User: The target is dephospho-CoA kinase from Eubacteriales, possibly just one domain of it. Where does this 68-residue minibinder sit?

Target: MYRIGLTGGIGSGKSTVSTCLRLLGAPVLDADAISHALTAPGGEALPSIRTRFGDGVFDGNVLDRKKLAAIVFADRYARRDLEGIVHPLVFARIESEMRRLAEAGTPAVVLDVPLLFETGMDQKVDETWLVCVPEAEQIRRIMVRDGMSEQEARARVASQMSLRSKVLRANRVISTMRTVEETRLEVRALWEKTLAALAAEHARKGAPLA

Starting binder: PFNPLALLLMALGIDPAEAHEPLKDEPYFQDDDEQREIDAEFGDGEDEEGFRRLLDEYRRRRGEPPDR

Predicted structure:
């Protein structure tokens, strides 16, 4: 099964692209949602977090994420211990979802990761797609969408890997400086080209899709 | 290699901007020597004209025609 990593900085229009892919029938896995669920109520990481950090970071059965964050921001050994709990579970959950799609005969999957390059999850995919706009446009879109100040918007953009570094790492770049409809047409063409290339490779090799 | 802090922030649902001040000295929030060299060589793509030049360079490296 072919794995596509979809990414884009805050305010880049990545959600427009991911929505278009879903409407085309592409399987899209939301890595943020998968990862966040590990520490949500009933999350798989909670028993190990309670064992290591105690009941003091919980309100009943609900993890107080802010309280836990404060502990691990102040103590690098506590941070290392929390990483040791969470990282294996993130990768195990993503691989489990990938396996299910492969067993269903899915030719390609999109892994949607806003921090694809920052996490190094780009090493887990076959091809990377970067959704981008100029950084000034990211700032403008965040200010409009979220009603935040320019200073806050700049801080959010600056907390992520630079656009330039991402463009140099990406296999494909999708600009959303065009209209939503023009973006949808480009995404459709790219997706259909990807499926056609996979089908042609499979026919040439005579192997079943995996 | 994986950046362990970025993965942790994802799992906790914490915006990197909220973690910036308390963790400003962590590698995630610091440019490394390779990143600084990349940024210095190619510009930052901040405005529309710089962005167009960045995309044209990207397309040239892949053997694609410039976007006009």
């Amino acid at each position: 099964m072919y794995r596509i990593g979809l990414t884009g900085g805050i305010g880049s229009g990545k959600s427009t692209v991911s929505t278009c892919l879903r409407l085309l029938g592409a399987p899209v896995l939301d890595a943020d949602a998968i990862s966040h669920a590990l520490t949500a109520p009933g999350g798989e990481a909670l028993p190990s977090i309670r064992t290591r950090f105690g009941d003091g970071v919980f309100d009943g059965n609900v993890l107080d994420r802010k309280k836990l964050a404060a502990i691990v921001f102040a103590d690098r050994y506590a941070r290392r211990d929390l990483e040791g709990i969470v990282h294996p579970l993130v990768f195990a959950r993503i691989e489990s979802e990938m396996r299910r799609l492969a067993e269903a005969g899915t030719p390609a999957v999109v892994l949607d990761v806003p921090l694809l390059f920052e996490t190094g999850m780009d090493q887990k995919v076959d091809e990377t797609w970067l959704v981008c706009v100029p950084e000034a446009e990211q700032i403008r879109r965040i200010m409009v969408r979220d009603g935040m100040s320019e200073q806050e918007a700049r801080a959010r953009v600056a907390s992520q890997m630079s656009l330039r570094s991402k463009v140099l790492r990406a296999n494909r770049v999708i600009s959303t400086m065009r209209t939503v409809e023009e973006t949808r047409l480009e995404v459709r063409a790219l997706w259909e080209k990807t499926l056609a290339a996979l089908a042609a490779e499979h026919a040439r090799k005579g192997a079943p899709l995996a | 290699p994986f950046n362990p802090l970025a993965l942790l922030l994802m799992a906790l649902g914490i915006d990197p901007a909220e973690a910036h001040e308390p963790l400003k000295d962590e590698p995630y929030f610091q440019d490394d020597d390779e990143q600084r060299e990349i940024d210095a060589e190619f510009g930052d793509g901040e405005d529309e004209e710089g962005f167009r030049r960045l995309l044209d360079e990207y397309r040239r490296r892949r053997g694609e025609p410039p976007d006009r």

Expert: Across a mostly helical site. The binder's first helix lies against target H87, F91 and T119, its middle passes target F73 and R156, and its last helix meets target P134, L163 and V167. All structures and outcomes here are computed predictions about the interface, not measurements.

User: What does the binder mutation A6G do?

Expert: It scores level with the starting design, which remains the parent sequence. Alanine rests against target E118 and T119, while glycine only grazes T119, so that methyl group seems dispensable.

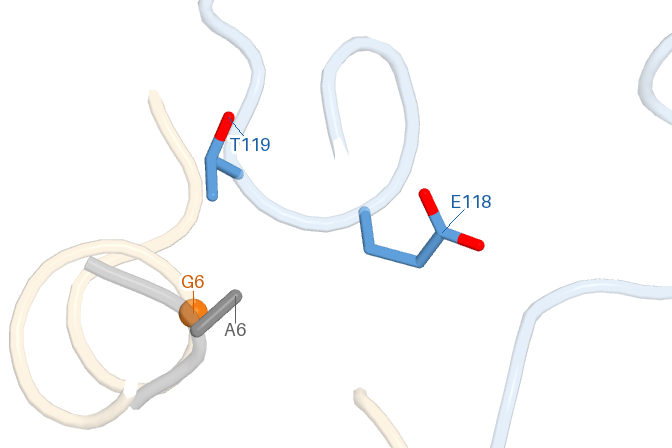
A6G beside target E118 and T119, with the old side chain gray, the new one orange and target residues blue. Each close-up shows one of several predicted models, with close polar atoms joined by dashes; only those that persist from model to model count as bonds in the text.

User: And H20R+G45A?

Expert: This variant scores above the parent sequence and replaces it. H20 has no lasting contact, whereas arginine hydrogen-bonds to target S159 and the backbone of A158. A45 forms a backbone hydrogen bond with target E135, which glycine only brushes. Either mutation could be responsible.

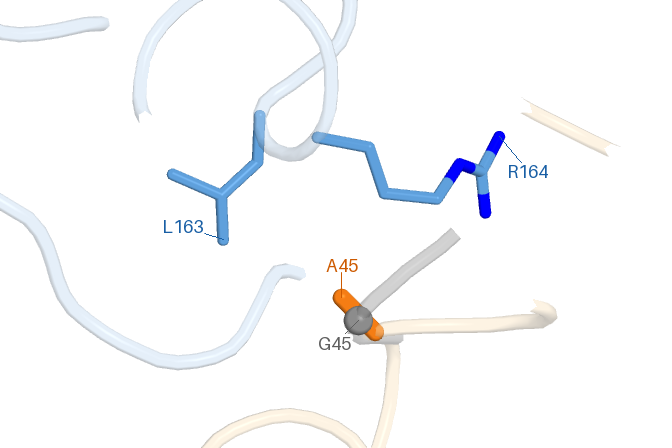
G45A near target L163 and R164.

User: What about L5W+A17W?

Expert: The predicted effect is negative. W5 settles against target R79, and W17 extends alanine's contact with target R156 to A155 and S159. However, binder L8 loses target R79 and E83, so the bulky rings may disturb existing packing.

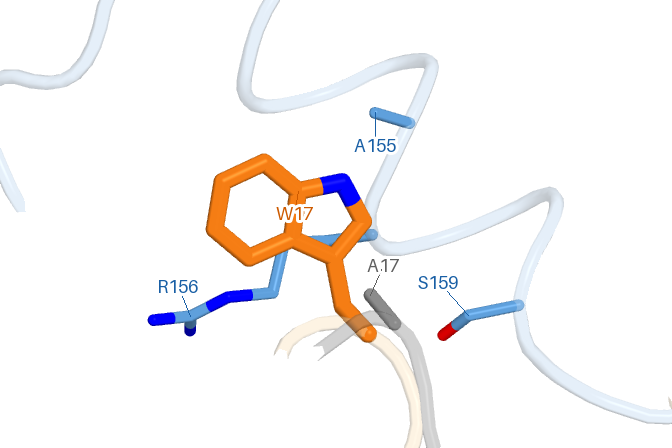
A17W with target A155, R156 and S159.

User: How does L55M fare?

Expert: Predicted affinity is essentially unchanged. Methionine leans on target V173, which leucine only skims, but binder E46 loses a backbone hydrogen bond to target E135, perhaps offsetting that.

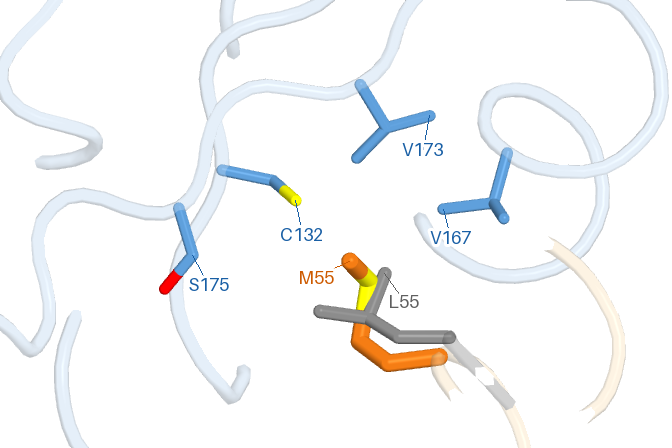
L55M among target C132, V167, V173 and S175.

User: And A19V+F51W?

Expert: The pair is predicted to be tolerated, without a gain. Valine keeps alanine's contact with target F73. Tryptophan covers target C132, V133, P134 and L163 as phenylalanine does and adds a hydrogen bond to E135, so this patch apparently accepts a larger ring.

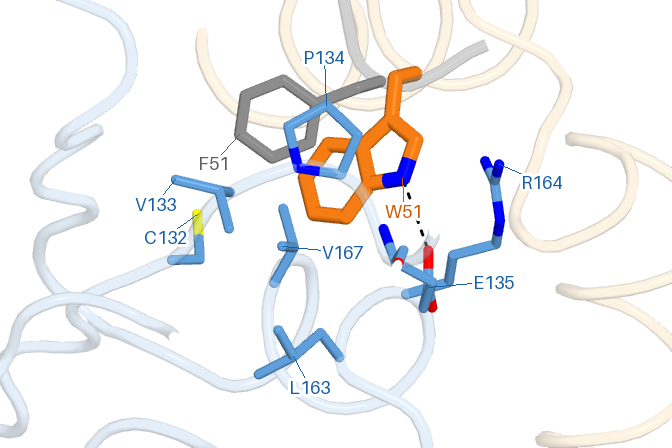
F51W with target C132, V133, P134, E135, L163 and V167.

User: What happens with N3R+F42A?

Expert: It is predicted to be advantageous and becomes the parent sequence. Position 3 trades its contact and backbone hydrogen bond with target T119 for contact with E118, and position 42 moves from target L168 to R164. Binder R36 also gains a salt bridge to target E135 and hydrogen bonds to the V157 and A158 backbone. That indirect change may matter, though neither mutation can be credited alone.

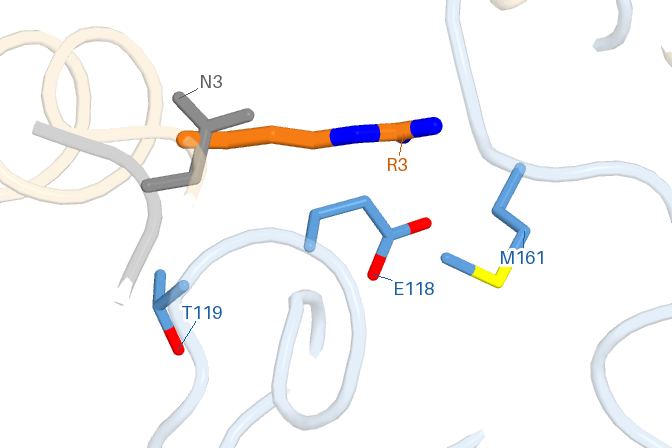
N3R near target E118, T119 and M161.

User: How about L7M+Y58T?

Expert: Predicted affinity is lower. Methionine keeps leucine's contacts and adds target V90 and M121. Threonine retains only target V167, giving up tyrosine's packing and backbone hydrogen bonds along N171, R172 and V173. The short side chain is the likelier cause, although it is not tested separately.

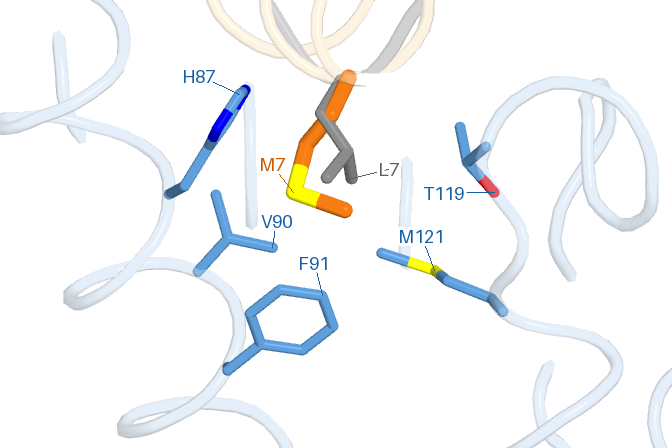
L7M among target H87, V90, F91, T119 and M121.

User: And D32I in the binder?

Expert: It scores far above the parent sequence and is carried forward. Aspartate only brushes target A158, Q160 and M161, whereas isoleucine nestles against Q160. Binder E18 also gains a salt bridge to target R156. Plausibly, a nonpolar side chain suits this loop better than a charge with no partner.

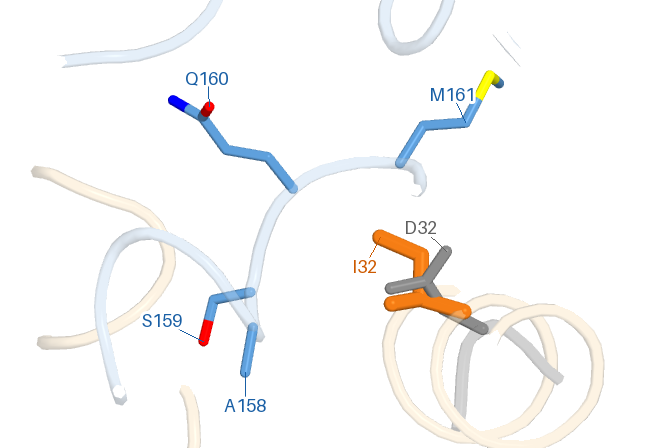
D32I beside target A158, S159, Q160 and M161.

User: What does F2L do?

Expert: The predicted effect is neutral. Phenylalanine touches target E118 and M161, while leucine lies against F91 and G120, suggesting that neither placement is special.

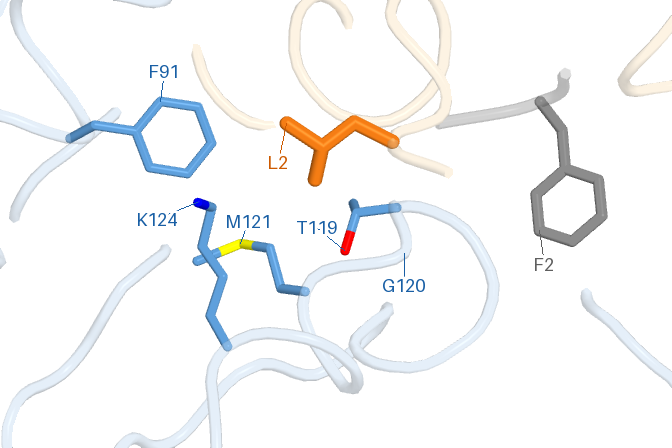
F2L near target F91, G120 and M121, with the old binder laid onto the new pose.

User: And F2Y+F51L?

Expert: This variant scores about the same as the parent sequence. Tyrosine preserves the contacts with target E118 and M161. Leucine holds target C132, V133 and P134 but loses L163, S175 and M177, so covering the first three may suffice.

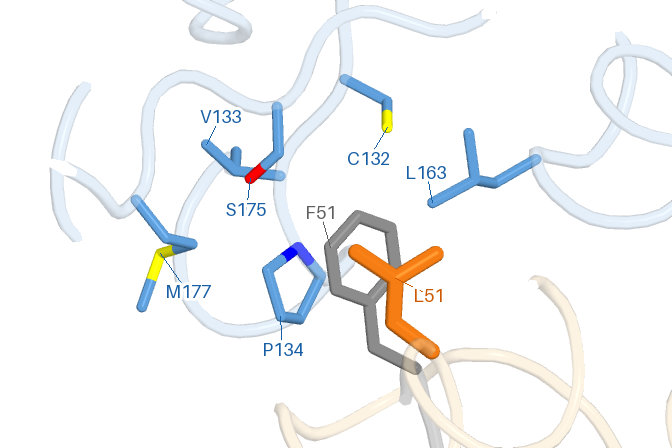
F51L with target C132, V133, P134, L163, S175 and M177.

User: What about L54Y?

Expert: By the model, it is less likely to bind. Leucine touches target R164 and V167, tyrosine only R164, and binder A42 and D44 lose their hold on R164. Despite new contacts elsewhere, the ring probably fits this spot less well.

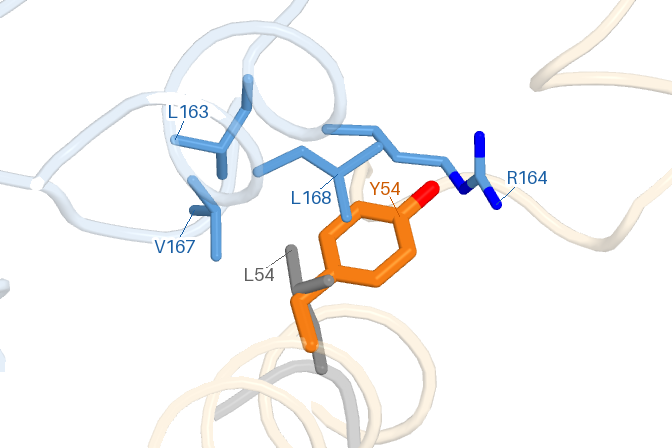
L54Y beside target L163, R164, V167 and L168.

User: How does Y28M fare?

Expert: It makes little predicted difference. Methionine gives up tyrosine's contact with target E118 and its hydrogen bond to the S159 backbone. Those may be minor, or offset by new contacts such as binder I32 with target S159.

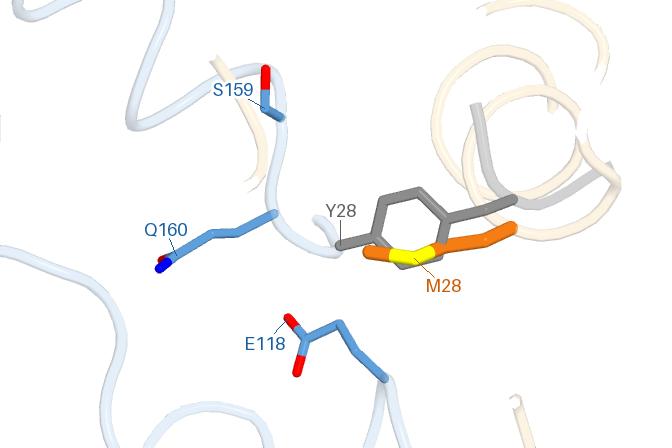
Y28M near target E118, S159 and Q160.

User: And A17V?

Expert: The mutation is predicted to be tolerated, with no advantage. Valine touches target A155 and R156 just as alanine does, so its extra bulk seems to add nothing.

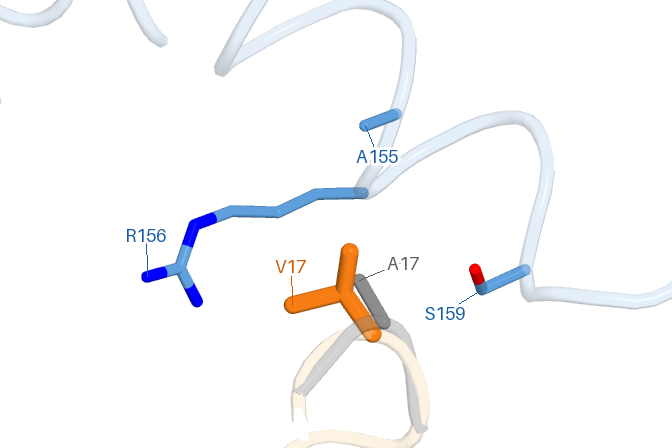
A17V with target A155, R156 and S159.

User: What does R20L+L23S do?

Expert: It scores below the parent sequence. Leucine cannot make arginine's hydrogen bonds to target A158 and S159, and serine only grazes target F73, which L23 rests against. Either loss could explain the drop.

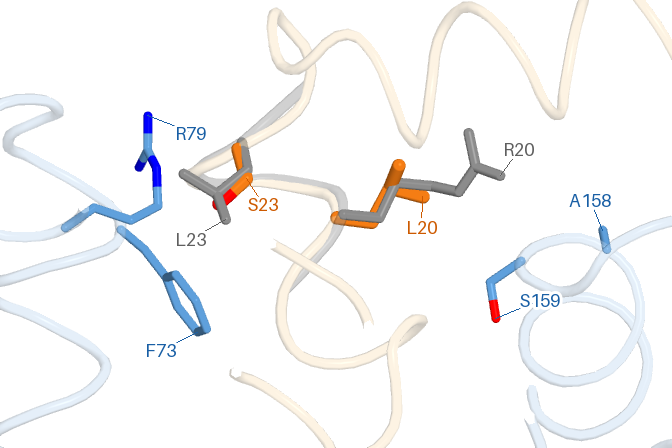
R20L+L23S with target F73, R79, A158 and S159.

User: How about R61V?

Expert: Predicted affinity holds steady. Valine loses arginine's contact with target L168 but also removes a positive charge near target R164, and the two effects may cancel.

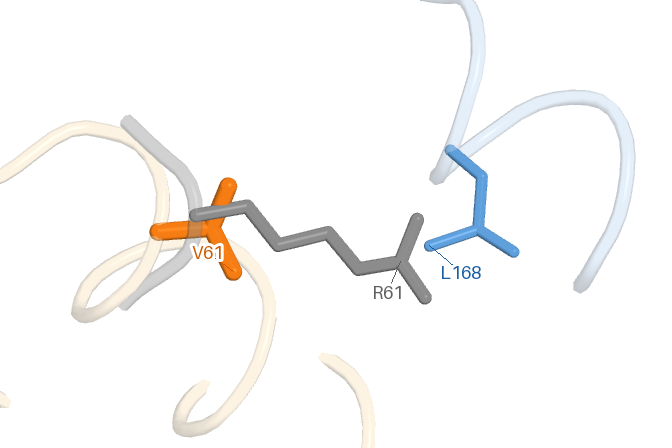
R61V near target L168.

User: And F2K+E18R?

Expert: The predicted effect is negligible. Neither new side chain engages the target, so F2's contacts with target E118 and M161 and E18's salt bridge to target R156 both look expendable.

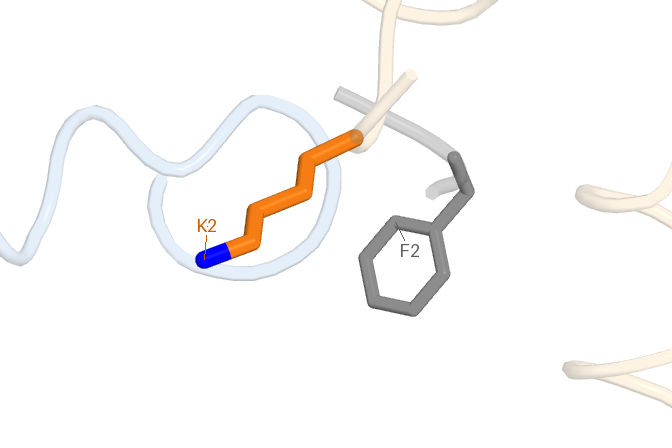
F2K, with the old binder laid onto the new pose and no target residue close enough to draw.

User: What happens with A6E+E26F?

Expert: The pair is predicted to be severely damaging. Glutamate keeps alanine's contacts but brings a negative charge beside target E118. Phenylalanine still touches target R79 but cannot form E26's salt bridge to it. Repulsion, the lost charge pair or both may be responsible.

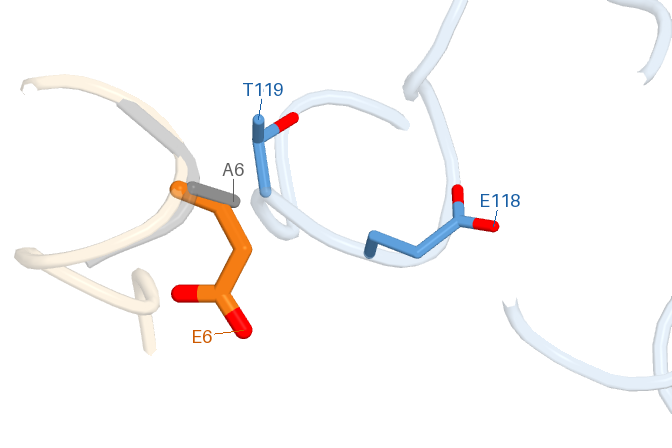
A6E against target E118 and T119.

User: And G13A+D39N?

Expert: It scores far below the parent sequence, and the binder sits differently. Alanine presses against target H36, which glycine only skims. Asparagine keeps aspartate's hydrogen bond to target S162, but loses the one to S165 and the negative charge near R164. A crowded loop or weakened polar contacts could each explain this.

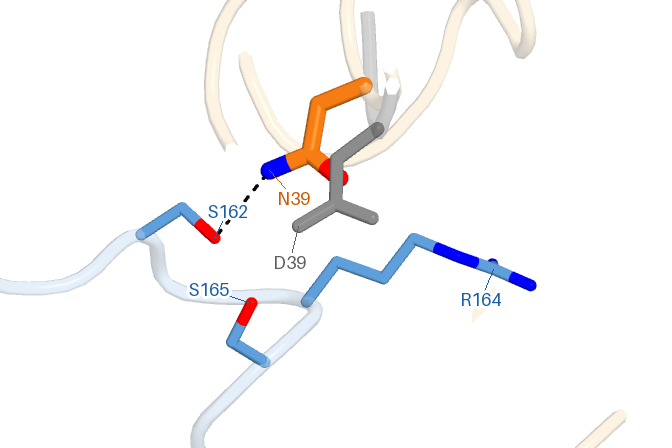
D39N with target S162, R164 and S165.

User: Which design is best overall?

Expert: The one carrying H20R+G45A, N3R+F42A and D32I. It scores far above the start, with a confidently predicted interface.

Final binder: PFRPLALLLMALGIDPAEAREPLKDEPYFQDIDEQREIDAEAGDAEDEEGFRRLLDEYRRRRGEPPDR

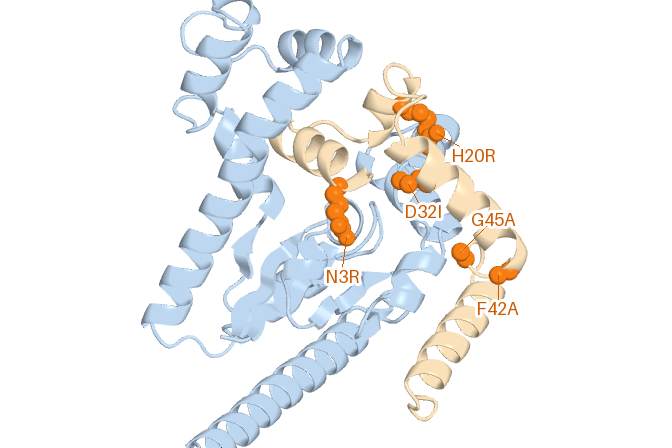
The final complex, target pale blue and binder pale orange, with side chains that differ from the start as orange spheres.

User: What does this target want from a binder?

Expert: The predictions favor nonpolar anchors linked by well-placed polar contacts. The clearest single-mutation evidence supports isoleucine over aspartate at binder position 32, against target Q160, and leucine over tyrosine at 54, against target R164 and V167. Binder L7 covers target H87 and F91, while position 51 accepts phenylalanine, tryptophan or leucine over target C132, V133 and P134.

Paired mutations suggest, less certainly, keeping binder R20 for hydrogen bonds to target A158 and S159, L23 against target F73, E26 opposite target R79, D39 beside target S162 and S165, and Y58 along target N171 to V173. Binder R36 also pairs with target E135, though it is never mutated. Binder positions 2, 18, 28, 55 and 61 tolerate the changes tried.

The predictions favor keeping binder positions 6 and 13 small, and avoiding an acid beside target E118 or tryptophans at binder positions 5 and 17 together. Extra bulk helps little when it displaces contacts already in place.